Biochemist: The target is a DUF2635 domain-containing protein from Gammaproteobacteria: MAEVFVKPAPGRFVRDPLTLAPLAAEGERKPRSSYWLKRLRDGDVIETDVKPKAPRARTGKETD

The starting antibody Fv is: VH: QVQLVQSGAEVKKPGSSVKVSCKASGGSFSKLPTSWVRQAPGQGLEYLGYILPAADGDNYNEKFKGRVTITADKSTSTAYMELSSLRSEDTAVYYCARQRTGDLPPLNRTAVWGQGTMVTVSS VL: DVVMTQSPLSLPVTLGQPASISCRSSQSLQNSNGYNYLNWFQQRPGQSPRRLIYKVSNRASGVPDRFSGSGSGTDFTLKISRVEAEDVGVYYCMQMRYYPPTFGQGTKLEIK

Here is the predicted structure of the unmutated complex.
Amino acid sequence: MAEVFVKPAPGRFVRDPLTLAPLAAEGERKPRSSYWLKRLRDGDVIETDVKPKAPRARTGKETD
Amino acid sequence: QVQLVQSGAEVKKPGSSVKVSCKASGGSFSKLPTSWVRQAPGQGLEYLGYILPAADGDNYNEKFKGRVTITADKSTSTAYMELSSLRSEDTAVYYCARQRTGDLPPLNRTAVWGQGTMVTVSS
Amino acid sequence: DVVMTQSPLSLPVTLGQPASISCRSSQSLQNSNGYNYLNWFQQRPGQSPRRLIYKVSNRASGVPDRFSGSGSGTDFTLKISRVEAEDVGVYYCMQMRYYPPTFGQGTKLEIK
Repeated sequence: MAEVFVKPAPGRFVRDPLTLAPLAAEGERKPRSSYWLKRLRDGDVIETDVKPKAPRARTGKETD
Repeated sequence: QVQLVQSGAEVKKPGSSVKVSCKASGGSFSKLPTSWVRQAPGQGLEYLGYILPAADGDNYNEKFKGRVTITADKSTSTAYMELSSLRSEDTAVYYCARQRTGDLPPLNRTAVWGQGTMVTVSS
Repeated sequence: DVVMTQSPLSLPVTLGQPASISCRSSQSLQNSNGYNYLNWFQQRPGQSPRRLIYKVSNRASGVPDRFSGSGSGTDFTLKISRVEAEDVGVYYCMQMRYYPPTFGQGTKLEIK
């Protein structure tokens, strides 16, 4: 399933419909579900193109 | 007190469909998500999807590629999971689960599981 | 999907002794607000799973205080301070940060 990266629009408070946890201010990866699409249409969240970065090799050292 | 009562065991042929019901008693049915999870014999747990009736929130695990449909009937406080195009590997116990009414704060709390519904797909 | 890896998969324990179960996720379960979306479930033989721990360390209602959870990010632990006969069963960790929620393989706890 396709995903969207969304954050709360200014002044809006949004919860995840499964966990009921607050949506993080800098945004989270969410499924492209009817819930999140409606939040976008209603202006409760805004879409961002920023994806979480994967962990990567350290500069000259191994990190876990 | 919240209880989840599921429909009875089913034996199905490959290619058919099954619809399992999950009736909730006590509490706010529409304001809490109802999730579906299955467990093949001797195996671990696998998430199928959820529905949140009050917010028209639903989603399903893409692994099932349109074979799973999750619905709810607010008037009877009953959630449904339908799995189509059944295969022998779909043989499992199917559980519904939801947060207990009155638990505070309720974030991330999964309080109650149904008794399970055995679905056997004979090949 | 986020992969959850439990260790050990089989855990024989002497009655009255402590037990420890590890759960590691392929991605961080901690969001920027500090929440870690990690739960623990117990499934006794022949029963439905039941909630033990939510948000890493919070015991669900009715769960004895000998159960405790800890960890953050990608590494999490469930501990039983003194194993009792009723603790026999399979224990699962589950993440809920990313959709779909995913479970560890399970850890079968047995009295030896």

What is the site like?

Structural biologist: It centres on a largely nonpolar loop, Pro17 to Pro22, with Glu26, strand residues Glu28, Arg29 and Pro31, and helical Tyr35 nearby. Antibody residues carry H: or L:, target residues have no prefix, and each chain is numbered sequentially. All structures and binding outcomes here are computed predictions, not measurements.

Biochemist: If the start acquires H:Tyr50Gly/H:Leu107Ile, which way does binding move?

Structural biologist: Downward, by prediction, so the start remains our baseline. Neither design is placed reliably, so contacts cannot explain the cost of removing a CDR-H2 ring while reshaping a CDR-H3 side chain.

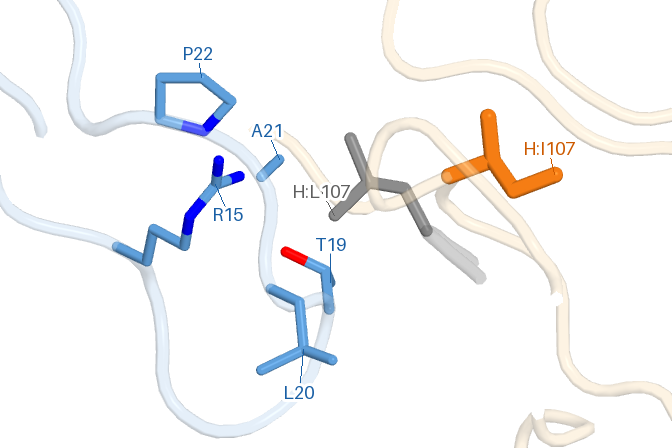
H:Leu107Ile, old side chain gray and new orange, with target Arg15 and Thr19 to Pro22 in blue. In every panel, a dashed line is a polar contact in that particular model; some don't hold up in repeat predictions, and the text doesn't count them.

Biochemist: Is H:Leu52Ile/L:Tyr98Trp a help or a hindrance?

Structural biologist: A predicted hindrance. These CDR-H2 and CDR-L3 replacements keep similar chemistry but alter shape; their fit remains uncertain.

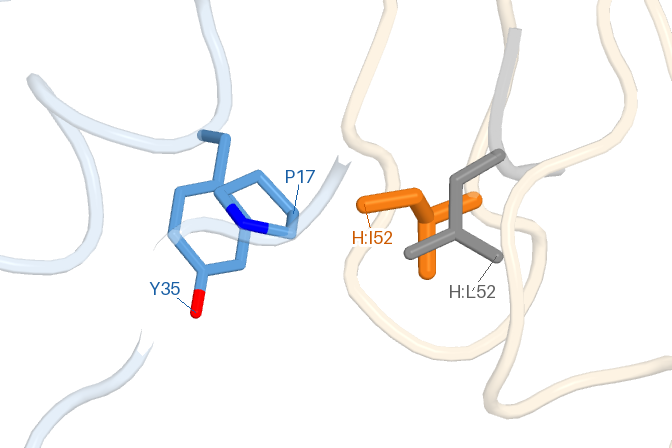
H:Leu52Ile with target Pro17 and Tyr35.

Biochemist: Gain, loss or neutral for H:Gly57Phe/H:Asn108His?

Structural biologist: A computed loss. CDR-H2 and CDR-H3 each acquire a ring, with no dependable pose to interpret.

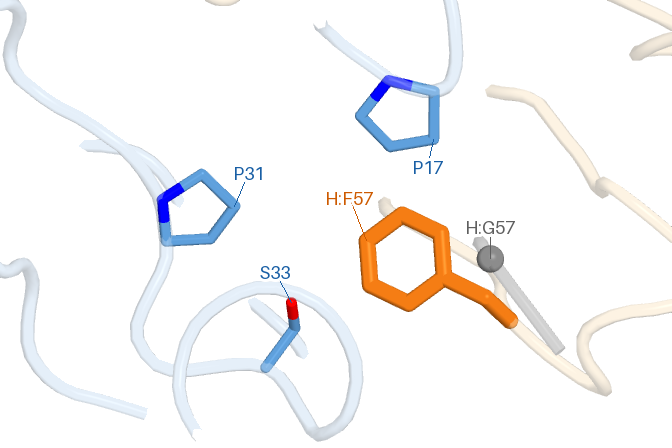
H:Gly57Phe, overlaid, with target Pro17, Pro31 and Ser33.

Biochemist: How does H:Leu32Trp/L:Asn33Ser affect the bound state?

Structural biologist: The model destabilises it. CDR-H1 gains bulk and CDR-L1 gets a shorter polar group, but placement stays unresolved.

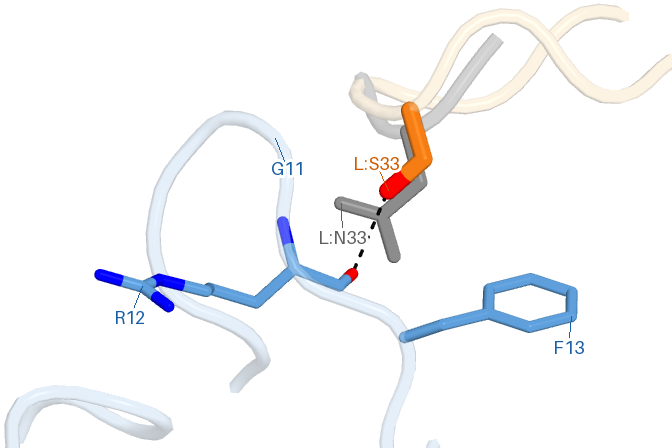
L:Asn33Ser, overlaid, with target Gly11, Arg12 and Phe13.

Biochemist: Where would H:Leu107Arg/L:Met96Phe take binding?

Structural biologist: Down, the model suggests. Charge enters CDR-H3 and a rigid ring enters CDR-L3, without trustworthy contacts to show which matters.

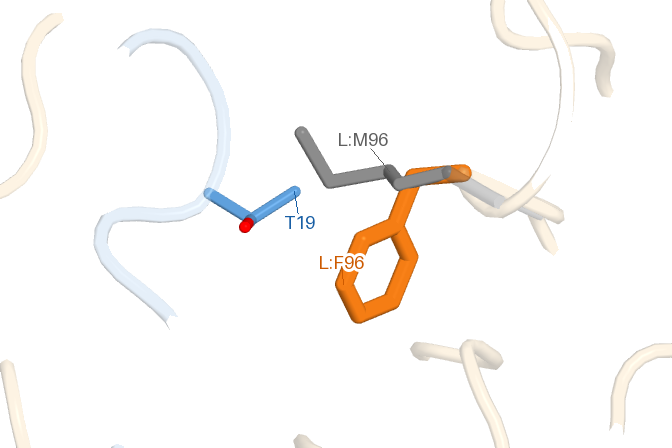
L:Met96Phe, overlaid, with target Thr19.

Biochemist: Your verdict on H:Leu32Ala/L:Asn31Tyr?

Structural biologist: An expected hindrance, again without a settled pose. Both shrinking and enlarging H:Leu32 accompany losses, though each time CDR-L1 changes too.

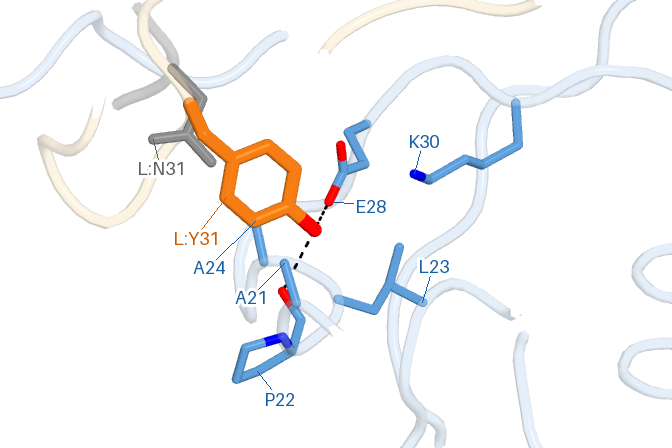
L:Asn31Tyr, overlaid, with target Ala21 to Ala24, Glu28 and Lys30.

Biochemist: How would you label H:Asn59Trp/L:Asn33Leu?

Structural biologist: Neutral in prediction, so the baseline stays. Contacts do become readable: the CDR-H2 tryptophan rests on Pro31, while the CDR-L1 leucine only grazes Pro22.

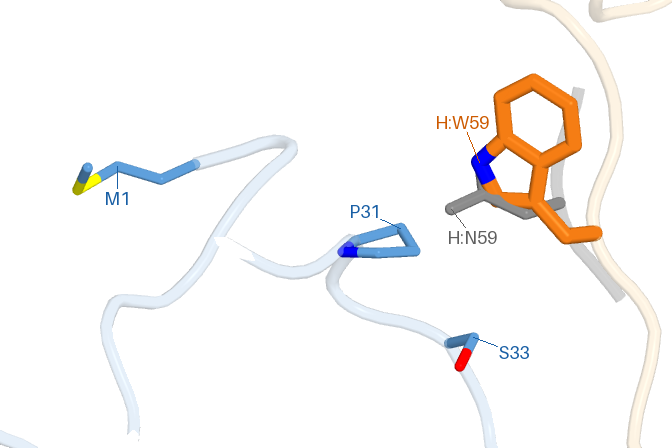
H:Asn59Trp with target Met1, Pro31 and Ser33.

Biochemist: What does L:Tyr37Phe/L:Arg97Tyr do to the complex?

Structural biologist: Its modelled stability is about unchanged, and neither replacement is kept. Removing a CDR-L1 hydroxyl and a CDR-L3 charge leaves the placement uncertain.

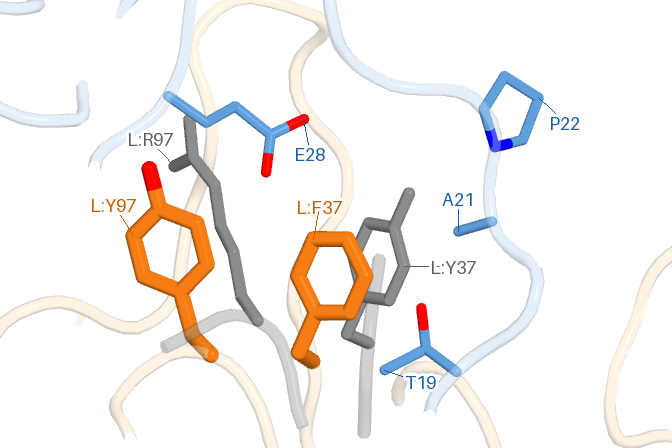
L:Tyr37Phe/L:Arg97Tyr with target Thr19, Ala21, Pro22 and Glu28.

Biochemist: Suppose the baseline acquires H:Ala55Val/L:Asn36Thr?

Structural biologist: Predicted binding rises sharply, and this variant becomes the baseline. The pose is now defined, with H:Val55 in CDR-H2 against target Tyr35. Valine's extra methyl groups plausibly cover that ring better. L:Thr36 in CDR-L1 makes no consistent contact, but could contribute indirectly.

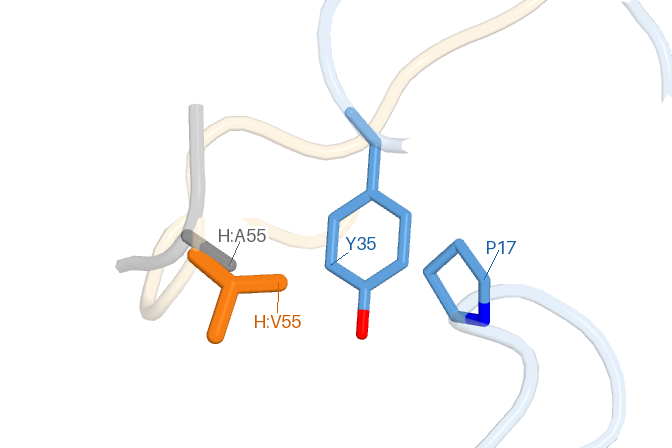
H:Ala55Val with target Pro17 and Tyr35.

Biochemist: Does H:Pro105Gly/H:Arg109Ala help or hinder?

Structural biologist: It helps in the model, and both are kept. Neither original CDR-H3 residue holds the target steadily, nor does the glycine, but H:Ala109 meets Leu18. The pose shifts: H:Pro106 reaches Ala21, and H:Leu107 lies against Thr19, their backbones hydrogen bonded. Packing disappears between H:Pro33 and Leu20, H:Tyr47 and Leu18, and H:Leu104 and Arg15. Added flexibility and less charged bulk may let the two loops settle together.

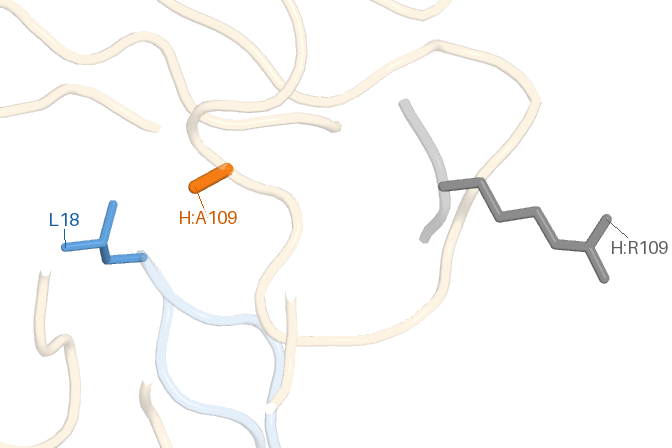
H:Arg109Ala, overlaid, with target Leu18.

Biochemist: Gain, loss or neutral for H:Asn59Arg/L:Tyr99Arg?

Structural biologist: A large predicted loss. Both original residues lean on Pro31, and L:Tyr99 in CDR-L3 also covers Leu18. With two arginines the pose becomes unreliable, probably because charge suits this nonpolar patch poorly.

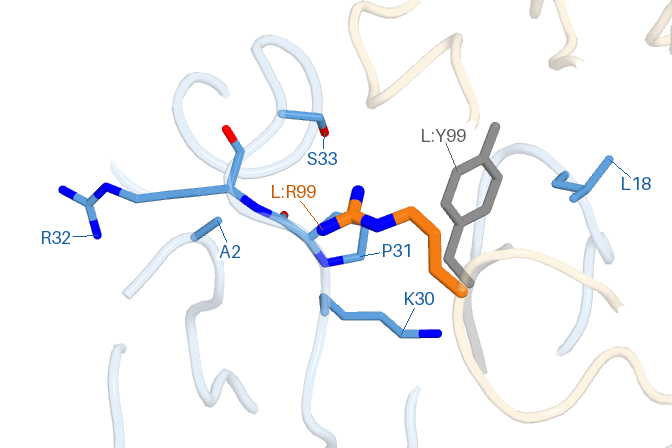
L:Tyr99Arg, overlaid on the earlier pose, with target Leu18 and Lys30 to Ser33.

Biochemist: How does the bound state respond to H:Pro106Gly/L:Met96Lys?

Structural biologist: It is strongly destabilised in the model. The baseline's proline contacts Ala21, and its methionine Leu18 and Thr19; the variant has no clear placement. A looser CDR-H3, a charge beside Leu18, or both could be responsible.

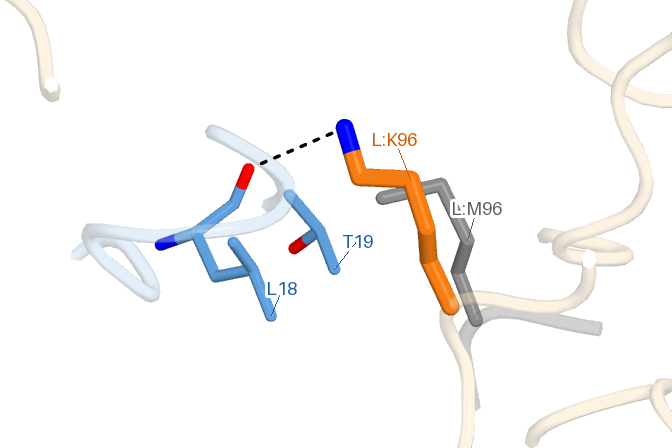
L:Met96Lys with target Leu18 and Thr19.

Biochemist: Which direction with H:Asp58Ile/H:Thr110Phe?

Structural biologist: Upward, by prediction, and both join the baseline. In CDR-H2, the aspartate brushes Ser33 and Ser34, the isoleucine only Ser33. Position H:110 in CDR-H3 has no lasting contact either way. Packing of H:Asn59 on Pro31 and L:Met96 on Leu18 is actually lost, so contacts do not explain this gain.

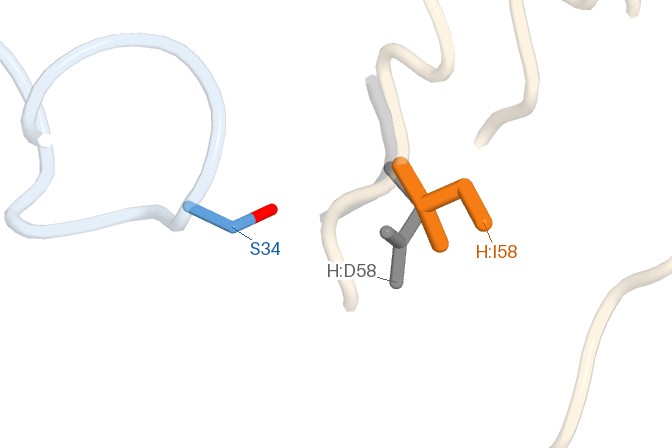
H:Asp58Ile with target Ser34.

Biochemist: Your verdict on H:Asn59Ser/H:Gln99Glu?

Structural biologist: A major predicted hindrance. Before and after, H:59 skims Pro31 and Ser33, and H:99 in CDR-H3 skims Leu20. New packing even appears elsewhere, including H:Pro106 on Leu20, so contacts offer little explanation. One possibility is the cost of shielding glutamate's charge from water.

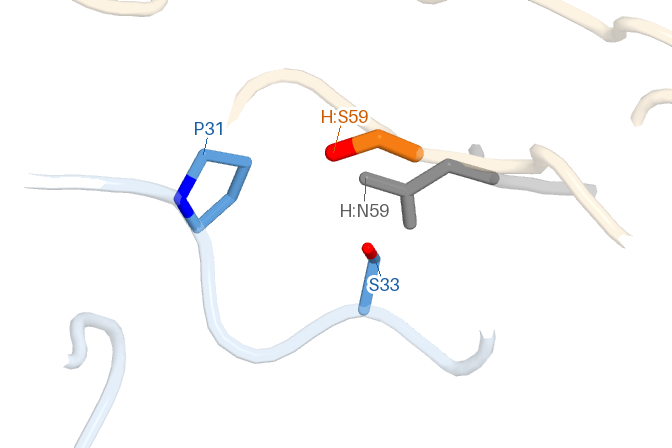
H:Asn59Ser with target Pro31 and Ser33.

Biochemist: How would you label H:Pro106Ala/L:Asn31Lys?

Structural biologist: A large computed loss. Alanine gives up proline's Ala21 contact and merely grazes Thr19, while lysine turns a hydrogen bond to Glu28 into a salt bridge. The pose moves, bringing H:Asn59 onto Ser33 but costing CDR-L1 its hydrogen bond and packing at Pro22, and its packing at Thr19. The salt bridge apparently cannot compensate.

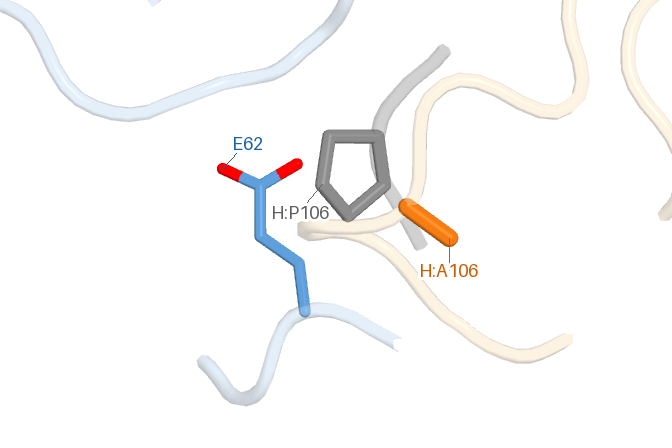
H:Pro106Ala, overlaid, with target Glu62.

Biochemist: What is the impact of L:Tyr35Phe/L:Tyr99Met on the complex?

Structural biologist: It is predicted to be less stable. L:35 still meets Pro22, and L:99 still meets Leu18 and Pro31, so the partners reveal no cause. Flexible methionine may fit less snugly than a ring, or the lost hydroxyls may matter.

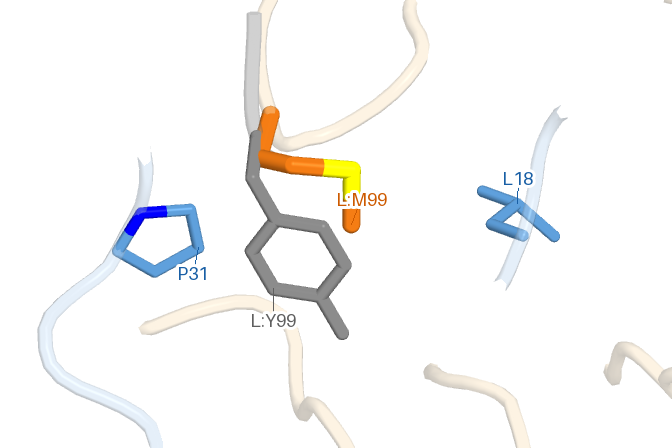
L:Tyr99Met with target Leu18 and Pro31.

Biochemist: If the baseline takes L:Asn33Tyr/L:Tyr98Thr, where does binding go?

Structural biologist: Steeply downward in the model. L:Asn33 hydrogen bonds to the Pro22 backbone; tyrosine instead bonds to the Leu23 backbone and spreads over Pro22 to Ala24. Threonine loses L:Tyr98's contact with Arg29, presumably lacking the reach. The pose shifts, restoring H:Asn59 against Pro31 but breaking the bond from L:Asn31 to Glu28. Extra local contact may come at the neighbours' expense.

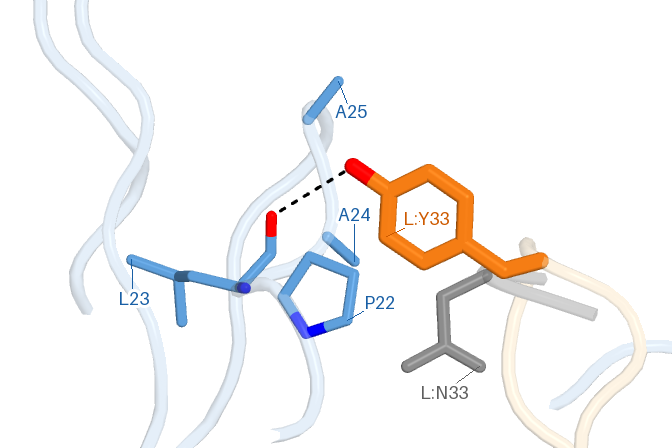
L:Asn33Tyr, overlaid, with target Pro22 to Ala25.

Biochemist: Which design ranks highest overall?

Structural biologist: The one combining H:Ala55Val/L:Asn36Thr, H:Pro105Gly/H:Arg109Ala and H:Asp58Ile/H:Thr110Phe. It has a confidently modelled interface and far better predicted binding than the start: VH: QVQLVQSGAEVKKPGSSVKVSCKASGGSFSKLPTSWVRQAPGQGLEYLGYILPAVDGINYNEKFKGRVTITADKSTSTAYMELSSLRSEDTAVYYCARQRTGDLGPLNAFAVWGQGTMVTVSS VL: DVVMTQSPLSLPVTLGQPASISCRSSQSLQNSNGYTYLNWFQQRPGQSPRRLIYKVSNRASGVPDRFSGSGSGTDFTLKISRVEAEDVGVYYCMQMRYYPPTFGQGTKLEIK

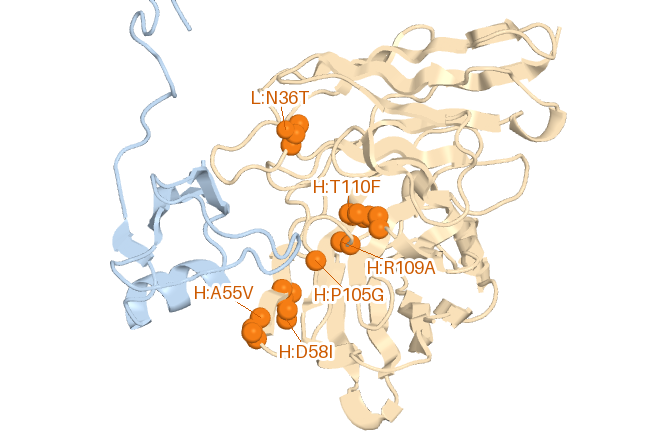
The final complex, target pale blue and binder pale orange, with side chains differing from the start as orange spheres.

Biochemist: So what does this target want from a binder?

Structural biologist: The predictions favor nonpolar and aromatic cover for its loop. H:Tyr50 and H:Leu52 meet Pro17, while H:Pro33, H:Tyr50, L:Tyr99 and L:Pro101 surround Leu18. H:Leu107, with its backbone hydrogen bond, joins L:Met96 and L:Tyr37 at Thr19, H:Pro106 covers Ala21, and L:Tyr35 covers Pro22. Beyond the loop, H:Val55 meets target Tyr35, L:Tyr98 meets Arg29 and L:Tyr99 reaches Pro31. Small, neutral polar residues complete the interface: L:Asn31, L:Ser32 and L:Asn33 hydrogen bond to Glu28, Glu26 and the Pro22 backbone, respectively.

The predictions disfavor adding charge around the nonpolar patch, replacing H:Pro106, or stripping rings from L:Tyr98 and L:Tyr99. Every replacement comes paired with another, so these single-position preferences remain inferences.